User: The target is an anti-sigma factor antagonist from Micrococcales: MKLDVTPLDEAGAVIVPRGRLTLTTAPQLRDAVTDLVDAGRTRLVVDLGSLEFVDSSGLGALVGGLRTTRAAGGDLRLANAAPQVATVLRLTNLDRVLRVHDDAATAFSDG

The starting antibody Fv, numbered sequentially along each chain (HC heavy, LC light), is: VH: QVQLQESGPGLVKPSETLSLTCTVSGFPVRFHYWHWVRQAPGKGLEWLGVIGIAGWTVYNTPFTSRLTISVDTSKNQFSLKLSSVTAADTAVYYCARQYSWALEHWGQGTLVTVSS VL: EIVLTQSPDFQSVTPKEKVTITCRASQSVVSYLHWYQQKPDQSPKLLIKHASTLESGIPSRFSGSGSGTDFTLTINSLEAEDAATYYCQQGYSYPFTFGQGTKLEIK

The predicted pose of the binder on its target:
Amino acid sequence: MKLDVTPLDEAGAVIVPRGRLTLTTAPQLRDAVTDLVDAGRTRLVVDLGSLEFVDSSGLGALVGGLRTTRAAGGDLRLANAAPQVATVLRLTNLDRVLRVHDDAATAFSDG
Amino acid sequence: QVQLQESGPGLVKPSETLSLTCTVSGFPVRFHYWHWVRQAPGKGLEWLGVIGIAGWTVYNTPFTSRLTISVDTSKNQFSLKLSSVTAADTAVYYCARQYSWALEHWGQGTLVTVSS
Amino acid sequence: EIVLTQSPDFQSVTPKEKVTITCRASQSVVSYLHWYQQKPDQSPKLLIKHASTLESGIPSRFSGSGSGTDFTLTINSLEAEDAATYYCQQGYSYPFTFGQGTKLEIK
């Protein structure tokens, strides 16, 4: 899994995982979130548009990232979930706690 | 609010490289999925490819050996290069922004004619 | 590659009539089927996304329905400005694909 990070603003960033978010790759996402929060970037967007697959370990890493960012006074939001990933989020009801936005850049526009 | 504008030469010689640029205003190009679509005169729409937030690209199968899509974040632009063109590549070329897995914003299109 | 087949290819229609255009996908696209209107010498314009969600600013006479492989665009009371070519597009997976188009003319 490739994982790219780009700043959104002073307190935010967009994390872009590519490929598959699974047991073996979930630590990369978890570590990226921790590193960004430690660097003071606590308003994080995970863009899922290049993610082809996610399993329960990957979902757990997203929930863990949400907890990590909220513990630091921020939040973690999702954007651009590919159709297969959006289906998994809906079937697991994680879309109720991890809202999927259609635009990474404006995911925090309403607070 | 988001505006897209295609630019580039309207005439390209056979066997050369077609090069187009889409200038994006109203939004940072680095945060979205950007597409090229073309339409030969009197024909339907043909999807060429997409470039994503981290520079990831997907090209339509007939174009995988000839097509390159790239981003210039400093100029807020993304570009298309199509090598080894023939008359069959004569078309109106559109750039477009993906939103909700649809193509919501389109440029006005630019005609490229491949002719000697 | 997901092939989209529209029907009809062409239709001449009297104003105020109901128009139905269909799009059939070669495999399920769930609800990731979108409709575009293209008038002569203009770029395509998104009308409906996700099978049935009307875009902001599009007249309510336009509606969409369907899921899986079979989709319908309906214009309930055709107006003269609706003369255009209509395309369906699947956004379920790359490569994105378009239907061949349906040209509507007004009598």
């Amino acid at each position: 899994m490739k994982l790219d990070v780009t700043p959104l603003d002073e307190a935010g960033a967009v994390i872009v995982p590519r490929g598959r978010l699974t047991l073996t790759t979930a630590p990369q996402l978890r570590d990226a979130v921790t590193d960004l929060v430690d660097a003071g970037r606590t308003r994080l967007v995970v863009d899922l548009g290049s993610l082809e697959f996610v399993d329960s370990s990957g979902l757990g890493a997203l929930v863990g990232g949400l907890r990590t960012t909220r513990a630091a006074g921020g939040d973690l939001r999702l954007a651009n979930a590919a159709p297969q990933v959006a289906t998994v989020l809906r079937l697991t009801n994680l879309d109720r706690v991890l809202r999927v936005h259609d635009d990474a850049a404006t995911a925090f526009s309403d607070g | 609010q988001v505006q897209l504008q295609e630019s580039g030469p309207g005439l390209v010689k056979p066997s050369e490289t077609l090069s187009l640029t889409c200038t994006v205003s109203g939004f940072p190009v680095r945060f979205h999925y950007w597409h090229w679509v073309r339409q030969a005169p009197g024909k339907g729409l043909e999807w060429l490819g997409v470039i994503g937030i981290a520079g990831w690209t997907v090209y339509n199968t007939p174009f995988t050996s000839r097509l390159t899509i790239s981003v210039d974040t400093s100029k807020n632009q993304f570009s298309l290069k199509l090598s080894s063109v023939t008359a069959a590549d004569t078309a109106v070329y559109y750039c477009a922004r993906q939103y909700s897995w649809a193509l919501e914003h389109w440029g006005q299109g630019t005609l490229v004619t491949v002719s000697s | 590659e997901i092939v989209l087949t529209q029907s009809p290819d062409f239709q001449s229609v009297t104003p105020k009539e109901k128009v139905t255009i269909t799009c059939r996908a070669s495999q399920s696209v769930v609800s990731y089927l979108h409709w575009y209107q293209q008038k002569p010498d203009q770029s395509p314009k998104l009308l409906i996304k996700h099978a049935s969600t009307l875009e902001s600013g599009i007249p309510s006479r336009f509606s969409g329905s369907g899921s899986g492989t079979d989709f319908t665009l309906t214009i309930n009371s055709l107006e003269a400005e609706d003369a255009a070519t209509y395309y369906c597009q699947q956004g379920y997976s790359y490569p994105f694909t378009f239907g061949q188009g349906t040209k509507l003319e007004i009598k």

Advisor: All structures and binding effects here are computed, not measured, and may be mistaken.

User: For the first trial, HC Tyr33 to Leu: good idea or bad idea for binding?

Advisor: Bad idea; predicted binding drops sharply. In CDR-H1, Tyr33 hydrogen-bonds to target Asp47 and Ser50 and rests against Gly49. With Leu, no reliable pose emerges, plausibly because it lacks both the ring and the hydroxyl.

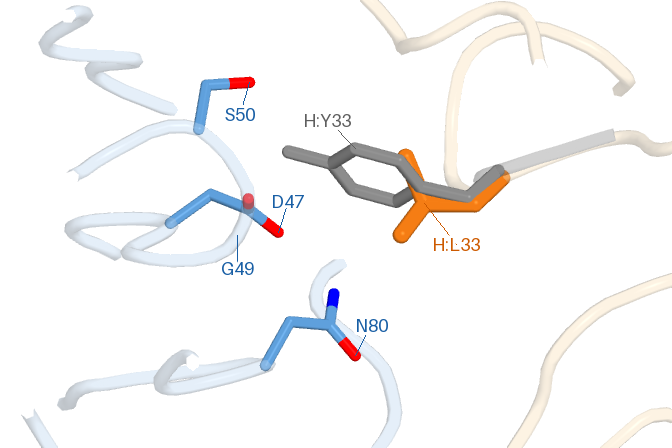
HC Tyr33 (gray) to Leu (orange), overlaid on the starting pose, with target Asp47, Gly49 and Ser50 in blue. In every panel, a dashed line is a polar contact in that particular model; the text goes by what most predictions agree on, which may be fewer bonds.

User: Do HC Phe27 to His, Phe31 to Tyr and Tyr33 to Arg together improve or spoil binding?

Advisor: They are predicted to spoil it badly. The phenylalanines cover target Asp103, Ala105, Leu8 and Val14, and the variant cannot be placed confidently. Losing HC Tyr33 might suffice, but the edits aren't separated.

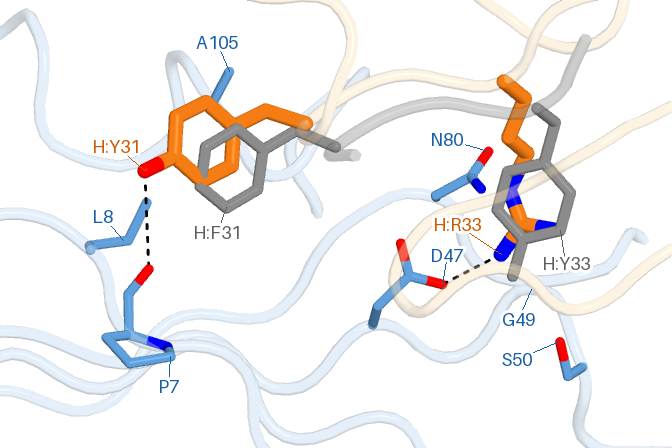
HC Phe31 to Tyr and Tyr33 to Arg, with target Leu8, Asp47, Ser50 and Ala105.

User: Would you expect LC Val30 to Glu to help engage the target?

Advisor: Yes, it is expected to help. Val30 in CDR-L1 has no lasting contact, whereas the longer, polar Glu hydrogen-bonds to Thr87 on a target helix. This variant becomes the template, the best design so far.

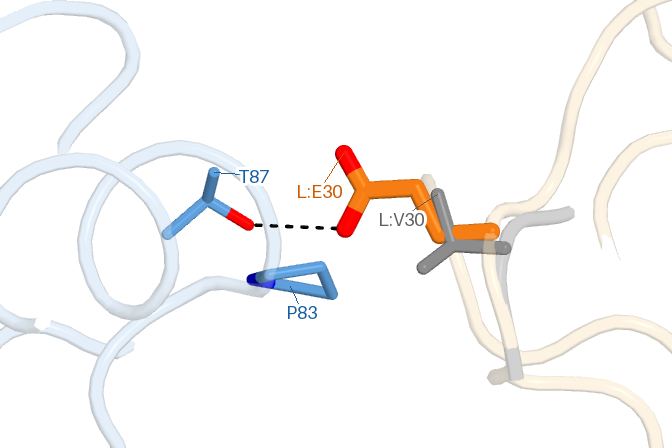
LC Val30 to Glu, with target Pro83 and Thr87.

User: Is combining HC Phe27 to Tyr, HC Ala54 to Ser and LC Tyr92 to Trp favourable?

Advisor: It is neutral in the predictions, so the template stays. HC Tyr27 gains a hydrogen bond to target Asp103 as HC His32 loses one. HC Ser54 gives up target Val16, while LC Trp92 keeps its packing and bonds through its backbone to target Gln84. Gains and losses may cancel.

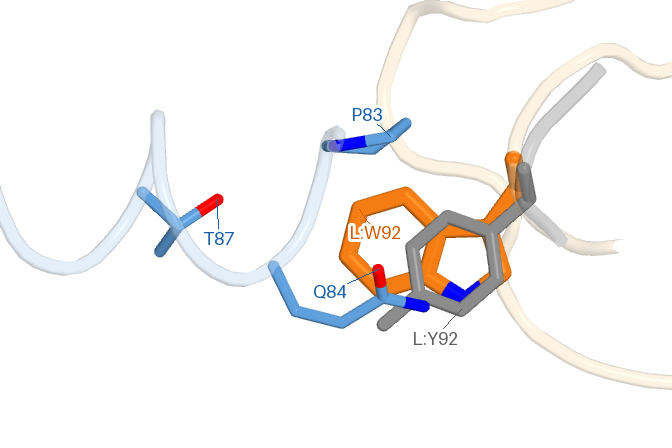
LC Tyr92 to Trp, with target Pro83, Gln84 and Thr87.

User: True or false: the LC Tyr94 to Phe variant binds less tightly than the template.

Advisor: True, much less tightly, as modelled. Tyr94 in CDR-L3 only grazes target Gly49, and Phe makes no consistent contact. The hydroxyl seems important, but these contacts don't explain why.

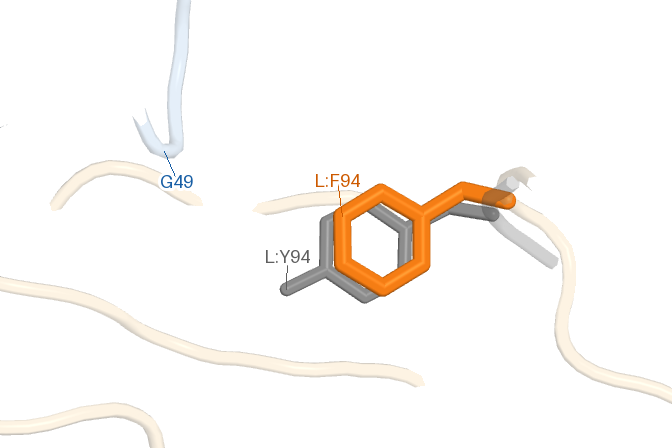
LC Tyr94 to Phe, with target Gly49.

User: I'm tempted to drop LC Tyr32 to Leu. Would I miss a better binder?

Advisor: No, drop it; computed binding declines steeply. Tyr32 lies against target Pro83, and Leu leaves the pose uncertain. Aromatic faces stack well on proline, which a branched side chain probably cannot mimic.

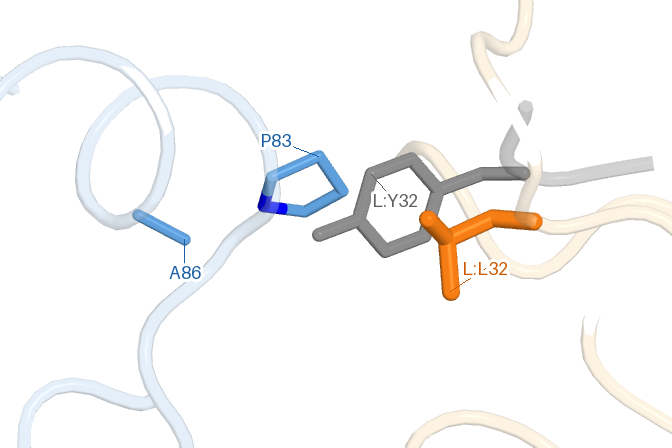
LC Tyr32 to Leu, with target Pro83 and Ala86.

User: HC Ile53 to Ser: good idea or bad?

Advisor: Bad; predicted binding drops. Ile53 in CDR-H2 sits against Val16 and Asp47 on the target's strands. Ser hydrogen-bonds to Asp47 but leaves Val16, suggesting that hydrophobic cover is worth more here.

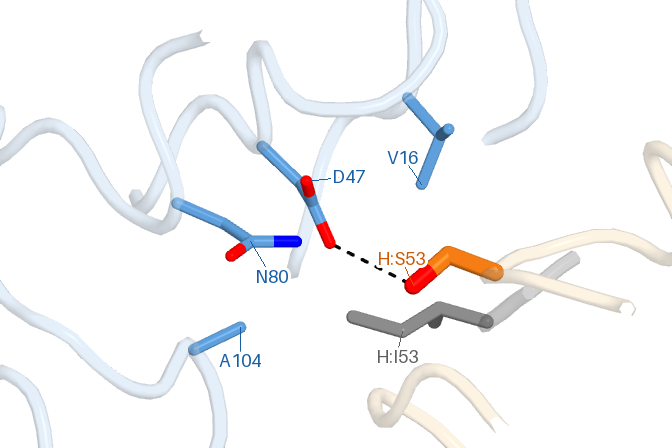
HC Ile53 to Ser, with target Val16 and Asp47.

User: Does LC Glu30 to Arg tend to improve or spoil binding?

Advisor: It spoils modelled binding severely. The bond to target Thr87 disappears, and the antibody adopts a different pose, with Arg bonding to the backbone of target Asn80. A long, positive side chain apparently fits the original arrangement poorly.

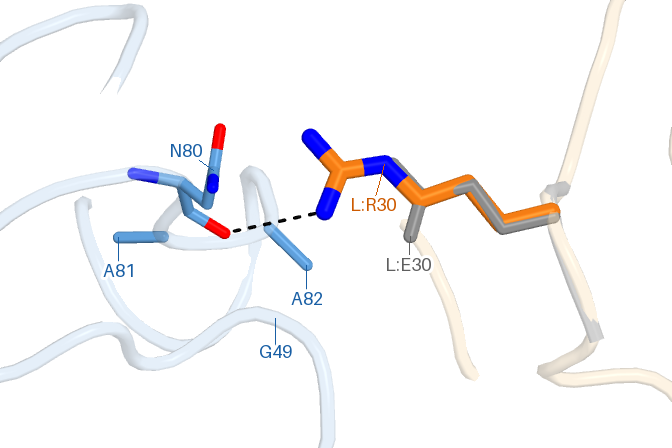
LC Glu30 to Arg, with the template overlaid on the variant's pose, near target Asn80 and Ala81.

User: Would you expect HC Trp101 to Asn to help engagement?

Advisor: No, it is expected to hinder it greatly. Trp101 in CDR-H3 spans target Gly49, Ala81, Ala82 and Pro83 and hydrogen-bonds to the Ala81 backbone. Asn merely brushes Pro83, and is probably too small to cover this patch.

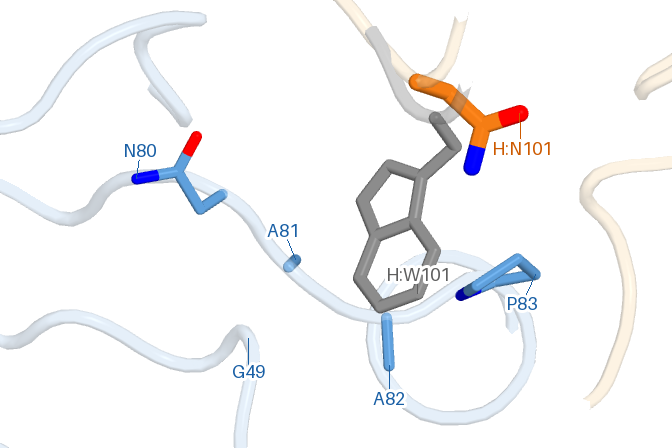
HC Trp101 to Asn, with target Gly49, Ala81, Ala82 and Pro83.

User: Are HC Phe31 to Trp, HC Trp101 to Val and LC Tyr32 to Leu favourable together?

Advisor: No, the prediction is strongly unfavourable, with no dependable pose. Two rings against target Pro83 vanish, and the LC edit is already damaging alone. The effect of enlarging HC Phe31, beside target Leu8 and Val14, can't be separated out.

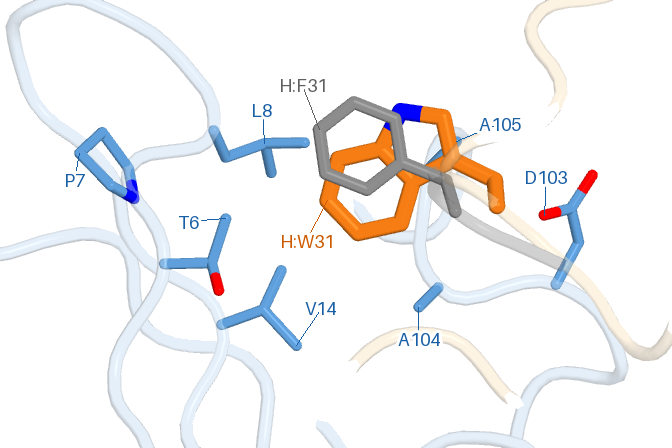
HC Phe31 to Trp, overlaid on the template pose, with target Leu8, Val14 and Ala105.

User: True or false: HC Tyr33 to Asn weakens binding.

Advisor: True; predicted binding is far weaker, and the pose is unresolved. Asn can hydrogen-bond, but is probably too short to reach target Asp47 and Ser50 as Tyr does.

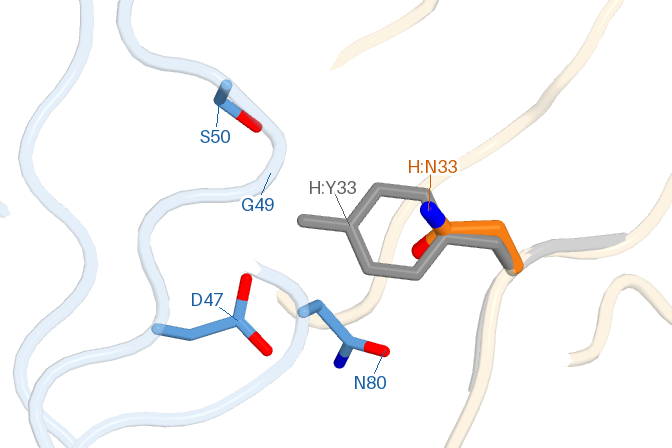
HC Tyr33 to Asn, overlaid on the template pose, with target Asp47, Ser50 and Asn80.

User: Would skipping the trial of HC Ala54 to Gly, Trp56 to Gly and Val58 to Lys mean missing a better binder?

Advisor: Yes, keep it; it is predicted to bind better. In CDR-H2, the glycines trade packing against target Asp4, Val16, Arg18 and Ser50 for glancing contacts with Asp4 and Arg18. HC Lys58 forms a salt bridge with target Glu52, where Val had no stable partner. That may outweigh the lost packing, though no edit is isolated. All three enter the template.

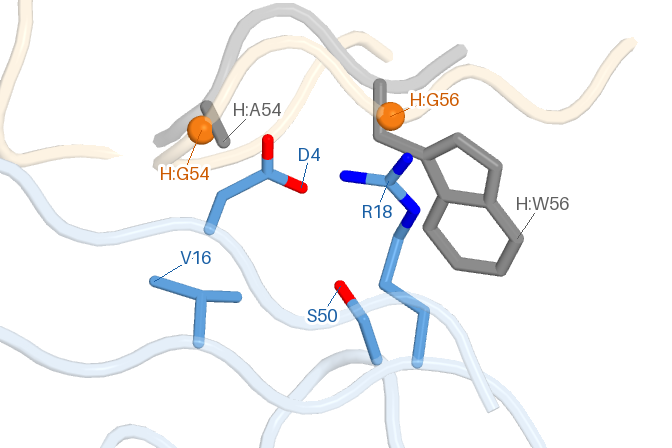
HC Ala54 to Gly and Trp56 to Gly, with target Asp4, Val16, Arg18 and Ser50.

User: On this template, is HC Tyr33 to Asn a good idea or a bad one?

Advisor: A bad one; computed binding plunges. Asn just skims target Asn80 and loses the bonds to Asp47 and Ser50. New contacts from HC Phe27, His32 and Trp101 apparently cannot compensate.

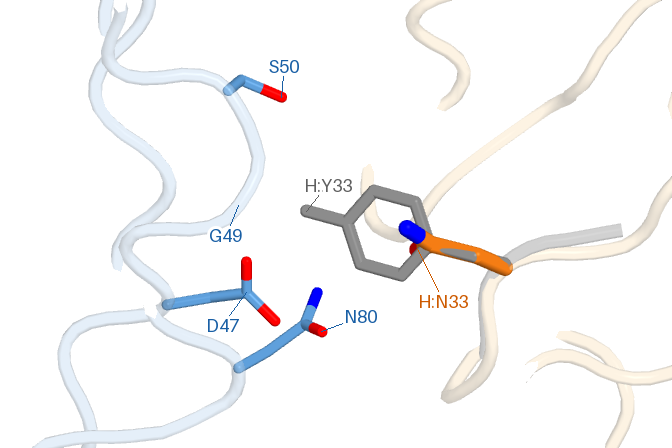
HC Tyr33 to Asn, with target Asp47, Ser50 and Asn80.

User: Does HC Phe31 to Leu improve or spoil binding?

Advisor: It improves predicted binding and joins the template. Phe31 in CDR-H1 touches target Thr6, Leu8, Val14 and Ala105, while Leu retains only Ala105. A smaller hydrophobic residue may fit more easily, but the contacts don't account for the gain.

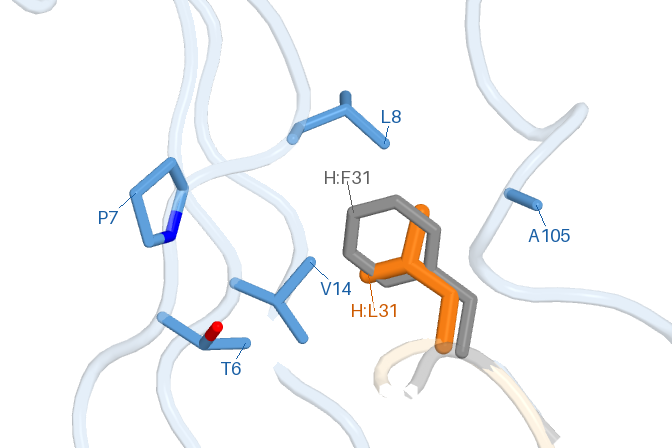
HC Phe31 to Leu, with target Thr6, Leu8, Val14 and Ala105.

User: With HC Leu31 in place, would HC Tyr33 to Asn help engagement?

Advisor: No, it is again expected to hinder it severely, and no trustworthy pose appears. Tyrosine's bonds to target Asp47 and Ser50 and its packing against Gly49 and Asn80 still seem necessary.

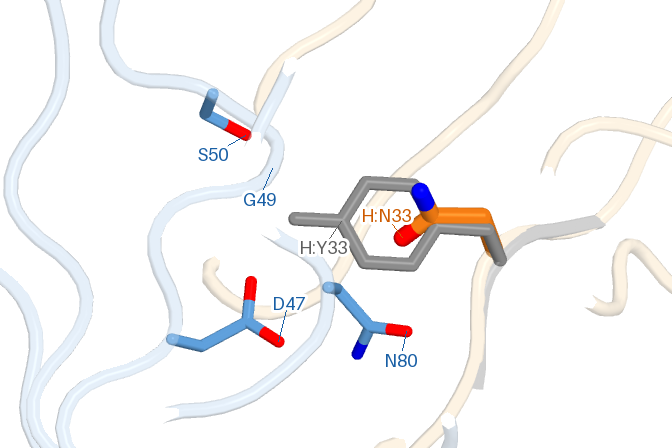
HC Tyr33 to Asn, overlaid on the template pose, with target Asp47, Gly49 and Ser50.

User: Are HC Arg30 to Ala, Tyr33 to Gln and Gly54 to Lys a favourable set?

Advisor: No, they are modelled as highly unfavourable, without a convincing pose. In the template, HC Arg30 bonds to the backbone of target Pro7, and the HC Gly54 backbone bonds to target Arg18. Lys might repel that arginine, though losing HC Tyr33 could explain the result alone.

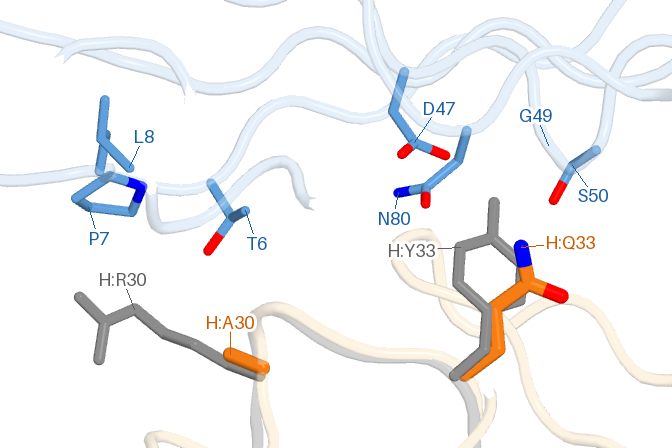
HC Tyr33 to Gln and Arg30 to Ala, overlaid on the template pose, with target Pro7, Asp47 and Ser50.

User: Which design is best overall?

Advisor: The one carrying LC Val30 to Glu with HC Phe31 to Leu, Ala54 to Gly, Trp56 to Gly and Val58 to Lys. It is predicted to bind far better than the start, with a confidently modelled interface: VH: QVQLQESGPGLVKPSETLSLTCTVSGFPVRLHYWHWVRQAPGKGLEWLGVIGIGGGTKYNTPFTSRLTISVDTSKNQFSLKLSSVTAADTAVYYCARQYSWALEHWGQGTLVTVSS VL: EIVLTQSPDFQSVTPKEKVTITCRASQSVESYLHWYQQKPDQSPKLLIKHASTLESGIPSRFSGSGSGTDFTLTINSLEAEDAATYYCQQGYSYPFTFGQGTKLEIK

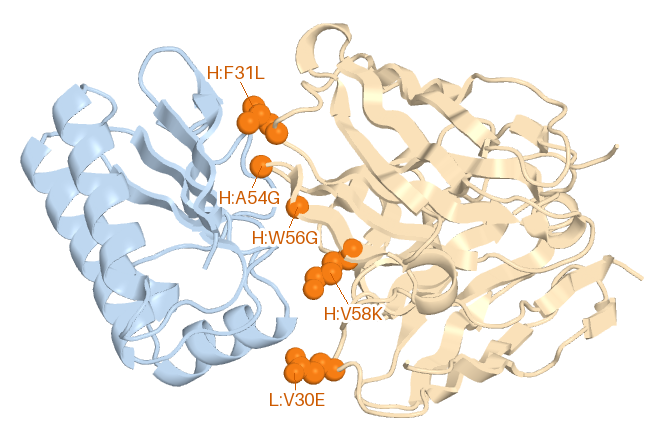
The final complex, with the target pale blue, the binder pale orange and side chains that differ from the start as orange spheres.

User: What does this target want from a binder?

Advisor: The predictions favour three aromatic anchors: HC Tyr33 bonding to target Asp47 and Ser50, HC Trp101 covering target Ala81 to Pro83, and LC Tyr32 against that proline. Around them, they favour hydrophobic HC Ile53 on target Val16, acidic LC Glu30 reaching target Thr87, and Leu over Phe at HC position 31. HC Lys58, paired with target Glu52, is supported only together with the two CDR-H2 glycines.

They argue against smaller, nonaromatic residues at the anchors, Ser at HC position 53, Arg at LC position 30, and removing the hydroxyl of LC Tyr94, even though that residue hardly meets the target.